User: What is the target, and where does the binder sit?

Model: The target is cell division protein BolA. The site spans a helical stretch, neighbouring strands and loops. All structures and binding effects here, however believable, come from computation rather than measurement.

User: These are the sequences.

Target: MTSEEIEQLVQDSLDLAEVRVSLEGGHASVIAVSERFADMSRVKKQQLVYGPLKPMITSGELHAVSIKTYTPVEWQRQKKLGMLS

Starting minibinder: SLEDLLFYILVIPVYLFGFVPGDYTPYHPVWLENLRELYEMVDEMDEEELRMLEYMVKRAKRVAERVKNEEIKRKFLEILDKIEEKVKRRLQ

This is the structural model for those sequences.
């Protein structure tokens, strides 16, 4: 299982503006970007992104997942902050 | 579901780090990040979600009590107690 395959799975399931996955061993860091998140609670955003990942966690292919969600505006701001660091 | 998410965040790490010798500890960065996120999520949970979290924290604490390594057990229980306290405050 590659990070690109996980990105595609989440993208196909949720129709998000952008998905980025960083994979290290069995640990995946997922960044999900969508305007949908502007009106969602933290709980609903986590549940939404977790859903497509559940089978891989259940099978043991993923041991740990970190999920971060952003609107497109927030994501652009986050990228600018990372460049300044 | 929320139950599945909370089981993943709260219960699975106790089994992975509490009972299995190896590389994982309560300090694993991914696990700590998930717990910080969960703590923040409590502020936005409705009553049904809070009651599910309360149930899952109790379940996780029962598992953590069986951990033999006292330092690891103490760390798990400390974290779970903080989450439980926040949940109870919200349900007040």
């Amino acid at each position: 299982m590659t990070s690109e395959e996980i990105e595609q799975l989440v993208q196909d399931s949720l129709d998000l503006a952008e998905v980025r996955v960083s994979l290290e061993g069995g640990h995946a860091s997922v960044i999900a970007v969508s305007e949908r998140f502007a009106d969602m609670s933290r709980v609903k955003k986590q549940q939404l992104v977790y859903g497509p990942l559940k089978p891989m966690i259940t099978s043991g292919e993923l041991h740990a997942v970190s999920i971060k969600t952003y609107t497109p505006v927030e994501w652009q701001r986050q990228k600018k902050l990372g460049m300044l660091s | 579901s929320l139950e599945d998410l909370l089981f993943y965040i709260l219960v699975i790490p106790v089994y992975l780090f509490g009972f299995v010798p190896g590389d994982y500890t309560p300090y694993h960065p991914v696990w700590l990040e998930n717990l910080r996120e969960l703590y923040e999520m409590v502020d936005e949970m409705d009553e049904e979600e809070l009651r599910m979290l309360e149930y899952m924290v109790k379940r996780a604490k029962r598992v953590a009590e069986r951990v033999k390594n006292e330092e690891i057990k103490r760390k798990f229980l400390e974290i779970l107690d903080k989450i439980e306290e926040k949940v109870k405050r919200r349900l007040q």

What do the binder substitutions L16Q and E44R do?

Model: L16 grazes target H63, while E44 lies against target S41 and R42 and hydrogen-bonds to the R42 backbone. The pair is a predicted loss, with no reliable pose. Arginine may repel R42, but neither substitution is isolated.

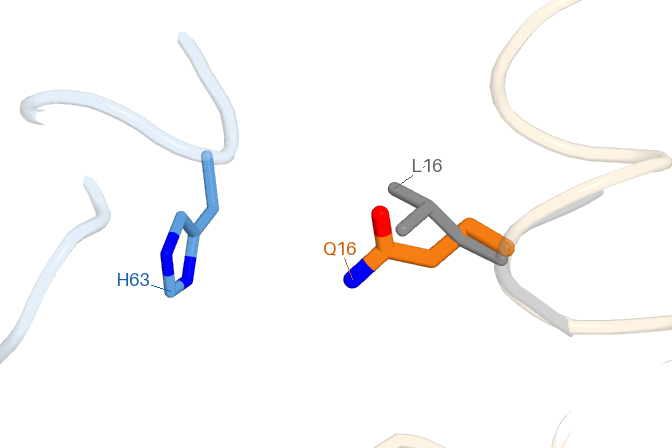
L16Q beside target H63, overlaid on the earlier pose, with the old side chain gray, the new one orange and the target blue. The close-ups each come from a single predicted structure, whose polar contacts are dashed; some don't hold up in repeat predictions, and the text doesn't count them.

User: What about Y8D with E44Q?

Model: Y8 rests on target Y50, I57, A64 and V65 and hydrogen-bonds to the V65 backbone; E44 holds target R42. This design is expected to reduce affinity and finds no dependable placement. A small, charged aspartate probably suits that nonpolar patch poorly.

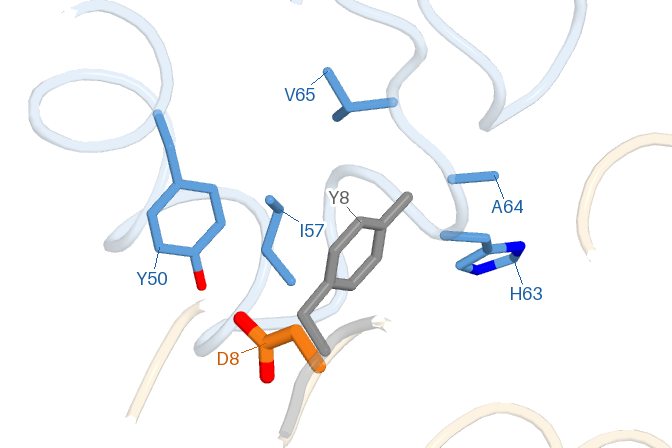
Y8D overlaid on the earlier pose, near target Y50, I57, A64 and V65.

User: And L2E with L16Y?

Model: L2 touches target Q47, and L16 brushes target H63. The result is a predicted loss. The pose is uncertain, so contacts cannot explain it.

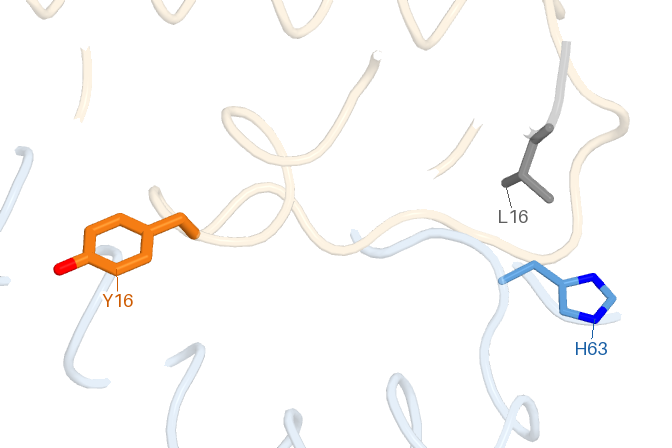
L16Y near target H63, overlaid on the earlier pose.

User: How do E40W and E49W fare?

Model: E40 leans on target R42, and E49 forms a salt bridge with target K44. The tryptophans are expected to reduce affinity, and no clear pose emerges. Trading two acids for bulky rings may suit this basic patch badly.

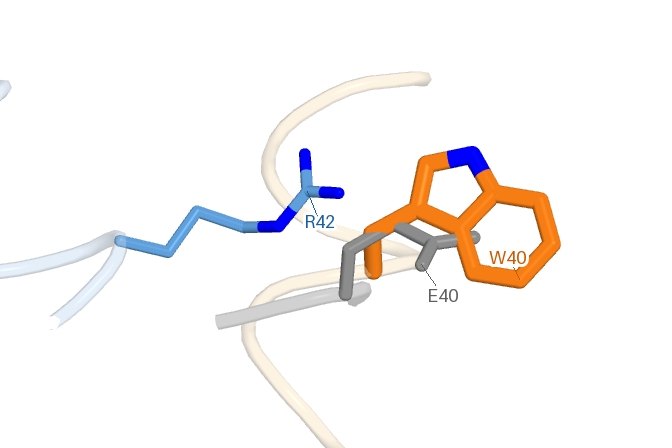
E40W beside target R42.

User: What happens with V14L and Y24F?

Model: V14 has no stable target contact, and the loop residue Y24 only skims target H63. Together they bring a large predicted gain and become the running best. F24 settles against H63, perhaps more easily without the hydroxyl, while L14 stays off the interface; credit cannot be divided. The gain comes although binder E33 and E37 lose salt bridges to target K68 and R42.

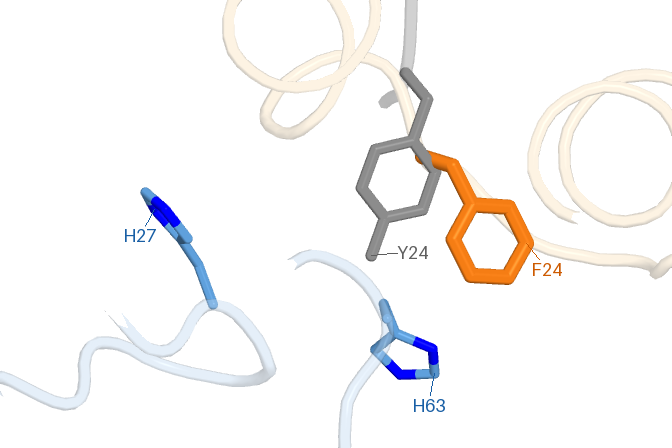
Y24F with target H27 and H63.

User: What does N34R do?

Model: N34 hydrogen-bonds to the backbone of target V65. Replacing it is expected to reduce affinity sharply. R34 bonds to target Q46 instead, suggesting that the shorter amide fits the strand edge better.

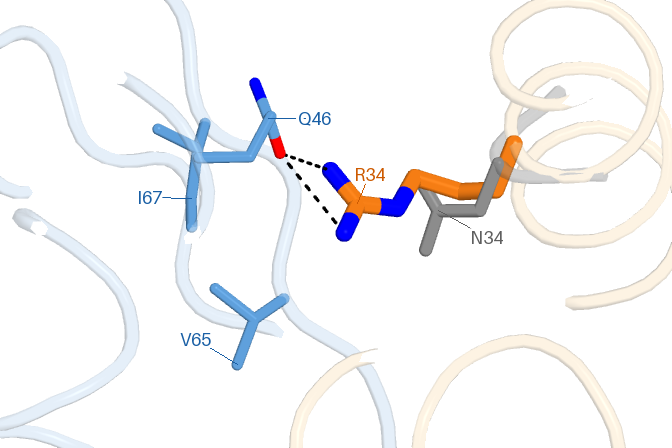
N34R with target Q46, V65 and I67.

User: And V30W with E37R?

Model: V30 sits against target H27 and A64, and E37 lightly touches target R42 and Q46. The predicted loss is large, with no trustworthy pose. Crowding by tryptophan or repulsion between arginines could be responsible.

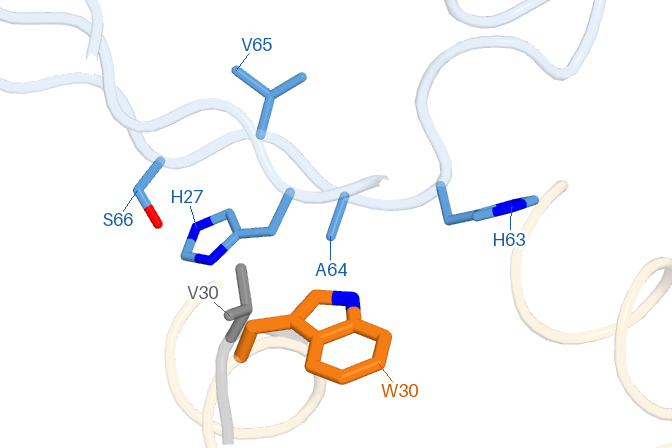
V30W overlaid on the earlier pose, near target H27, A64 and S66.

User: What about E44Q alone?

Model: E44 hydrogen-bonds to the backbone of target R42. Predicted affinity is essentially unchanged, and the running best stands. Q44 only grazes R42, while binder M41 picks up target Q46. The charge seems dispensable here, which points toward Y8D in the earlier pair, though the background differs.

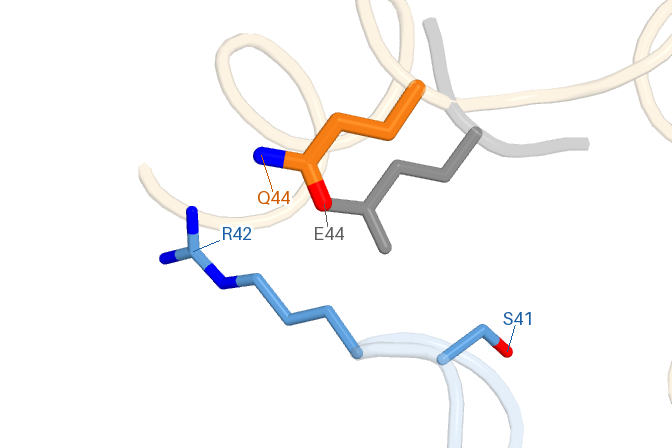
E44Q with target S41 and R42.

User: How do V30T and W31Y fare?

Model: Both original residues touch target A64, and V30 also meets target H27. The pair gives a predicted loss. T30 contacts target A64 and S66, and Y31 hydrogen-bonds to the target H63 backbone. However, binder Y8, F24 and Y27 lose contacts with target V65, H63 and G26, respectively, which may outweigh the new ones.

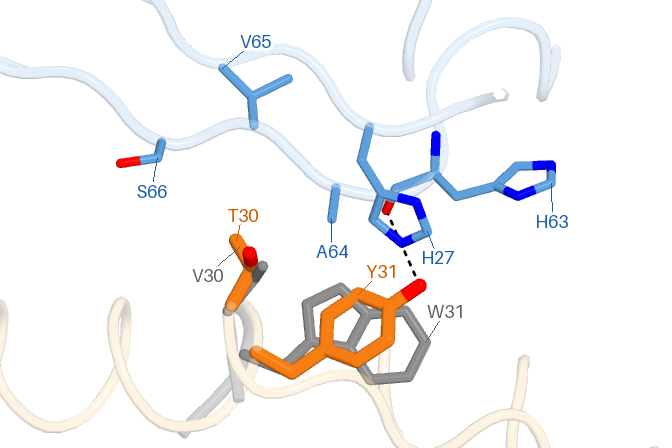
V30T and W31Y with target H27, H63, A64 and S66.

User: What about I12Y with L80F?

Model: I12 just reaches target I57, and L80 has no lasting target contact. This design is expected to enhance affinity and becomes the running best. Y12 lies against I57, and binder M41 gains target Q46. The larger ring plausibly covers more nonpolar surface, though F80, still off the interface, may contribute.

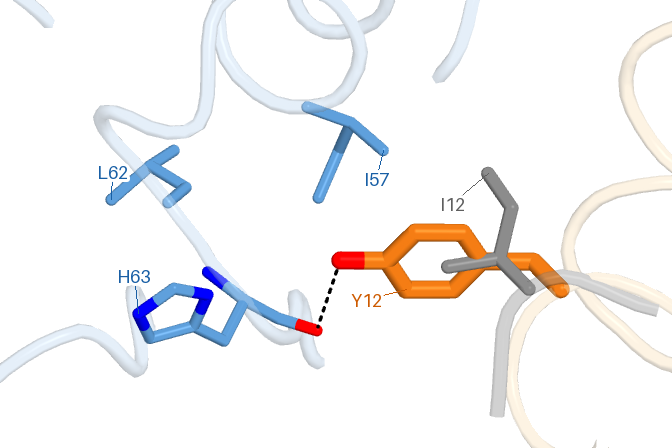
I12Y with target I57, L62 and H63.

User: And E37R with E44V?

Model: E37 brushes target Q46; E44 touches target S41 and bonds to the target R42 backbone. A large predicted loss follows, without a settled pose. Arginine may be unwelcome near R42, and valine cannot make a side-chain hydrogen bond, but neither is tested alone.

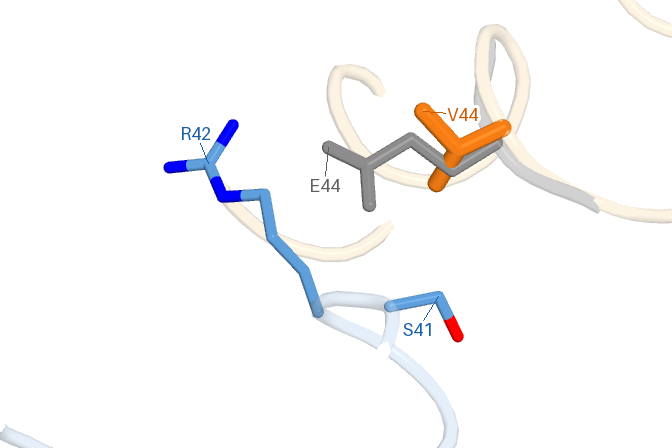
E44V near target S41 and R42, overlaid on the earlier pose.

User: What does L5S do?

Model: L5 nestles among target Q46, Q47 and Y50. Serine is expected to reduce affinity greatly. The binder adopts a different pose in which S5 has no consistent contact, so leucine's nonpolar bulk probably anchors the first helix.

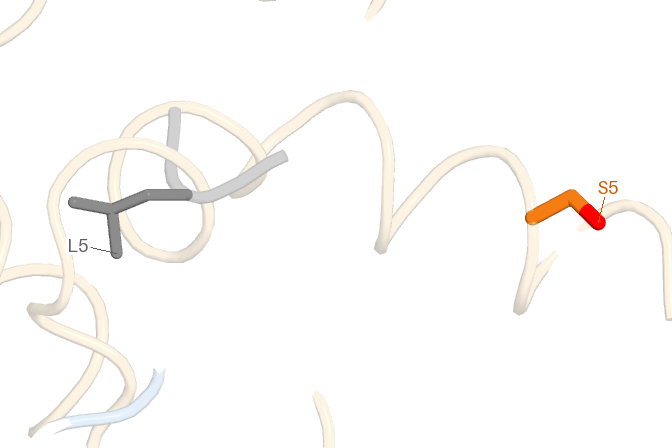
L5S, with the old binder overlaid on the new pose.

User: And E49R?

Model: E49 pairs with the positive charge of target K44. Reversing its charge causes a large predicted loss and leaves the pose unresolved. Attraction presumably turns into repulsion.

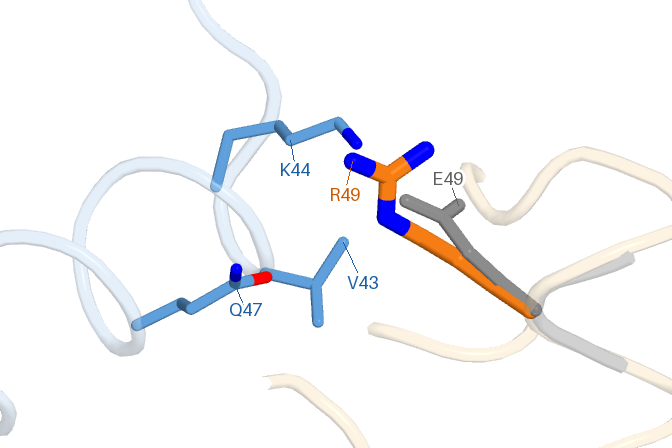
E49R overlaid on the earlier pose, near target V43, K44 and Q47.

User: What about L5S with E49A?

Model: L5 contacts target Q46, Q47 and Y50, and E49 bridges to target K44. The predicted loss is again large, with no credible pose. L5S is costly by itself, so alanine's share is unknown.

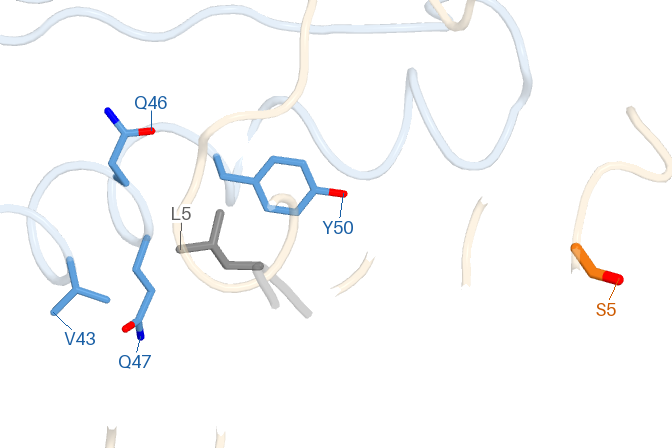
L5S overlaid on the earlier pose, near target Q46, Q47 and Y50.

User: How do D4E and the binder's A64V fare?

Model: D4 forms a salt bridge with target K54, while binder A64 has no regular target contact. They are expected to reduce affinity substantially. Yet E4 keeps the bridge, V64 stays off the interface, and binder E37 regains its bridge to target R42. The contacts do not explain this result.

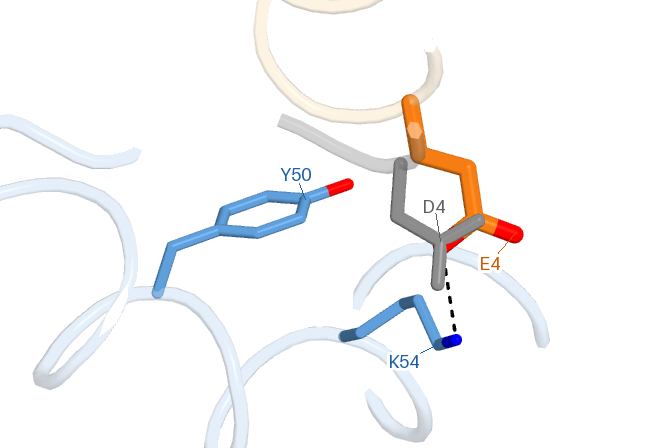
D4E with target Y50 and K54.

User: What does W31F do?

Model: In the running best, W31 has no persistent target contact. Phenylalanine yields a predicted gain and is carried forward. F31 rests on target A64, binder Y12 reaches target H63, and binder E40 and E44 add a backbone hydrogen bond and a salt bridge, respectively, to target R42. The smaller ring may let the binder seat more closely.

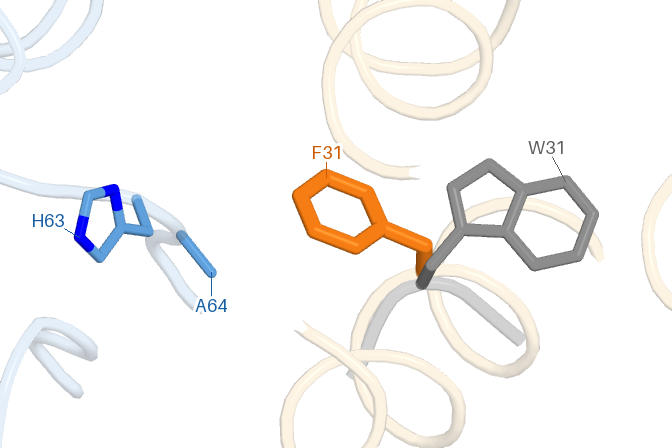
W31F with target H63 and A64.

User: And L5G with E40K?

Model: L5 lies against target Q46, Q47 and Y50, and E40 has a backbone hydrogen bond with target R42. This is a large predicted loss, with no convincing pose. Glycine removes the apparent anchor and tends to destabilize helices, while lysine may repel R42.

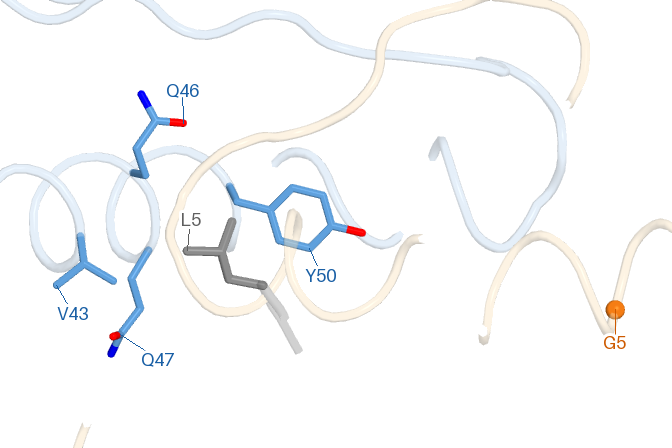
L5G overlaid on the earlier pose, near target Q46, Q47 and Y50.

User: What about M41I with E49Q?

Model: M41 spans target R42, V43 and Q46, and E49 bridges to target K44. The pair is expected to reduce affinity markedly. I41 keeps R42 and V43 but misses Q46, and Q49 only grazes V43. Shorter reach and the lost salt bridge may both matter.

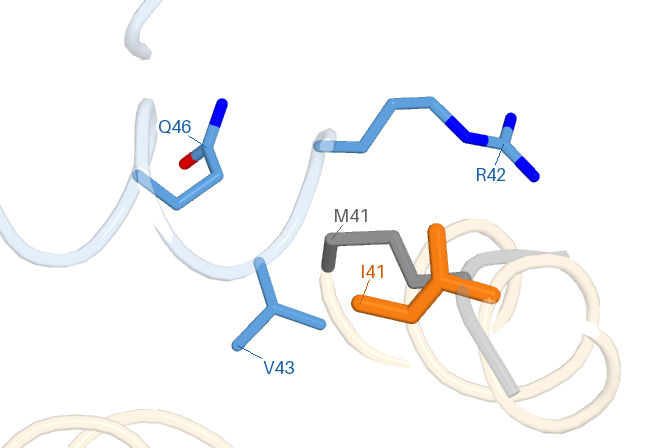
M41I with target R42, V43 and Q46.

User: Which design is best overall?

Model: The one carrying V14L, Y24F, I12Y, L80F and W31F, a large predicted gain over the start, with a confidently modelled interface.

Final sequence: SLEDLLFYILVYPLYLFGFVPGDFTPYHPVFLENLRELYEMVDEMDEEELRMLEYMVKRAKRVAERVKNEEIKRKFLEIFDKIEEKVKRRLQ

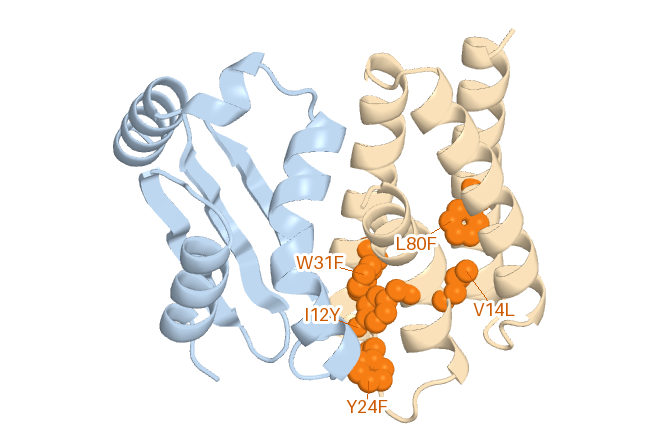
The final complex, with the target pale blue, the binder pale orange and the changed side chains as orange spheres.

User: What does this target want from a binder?

Model: The predictions favor a nonpolar core with acidic edges. Binder L5 supplies bulk against target Q46, Q47 and Y50. The binder's aromatic Y8, Y12, F24, Y27 and F31 cover target Y50, I57 and H63 through V65, with compact V30 alongside, and the tyrosines add hydrogen bonds to the target backbone. Binder M41 and M45 cover target V43.

At the edges, the predictions favor binder D4 facing target K54 and E49 facing target K44. Binder E40 and E44 engage target R42, although glutamine is tolerated at 44 in an earlier design.

They argue against shrinking binder position 5, placing arginine at 34 or 49, and choosing tryptophan over phenylalanine at 31. Positive charge near target R42, aspartate at binder position 8 and tryptophan at 30 also look unfavorable, though that evidence comes only from paired substitutions.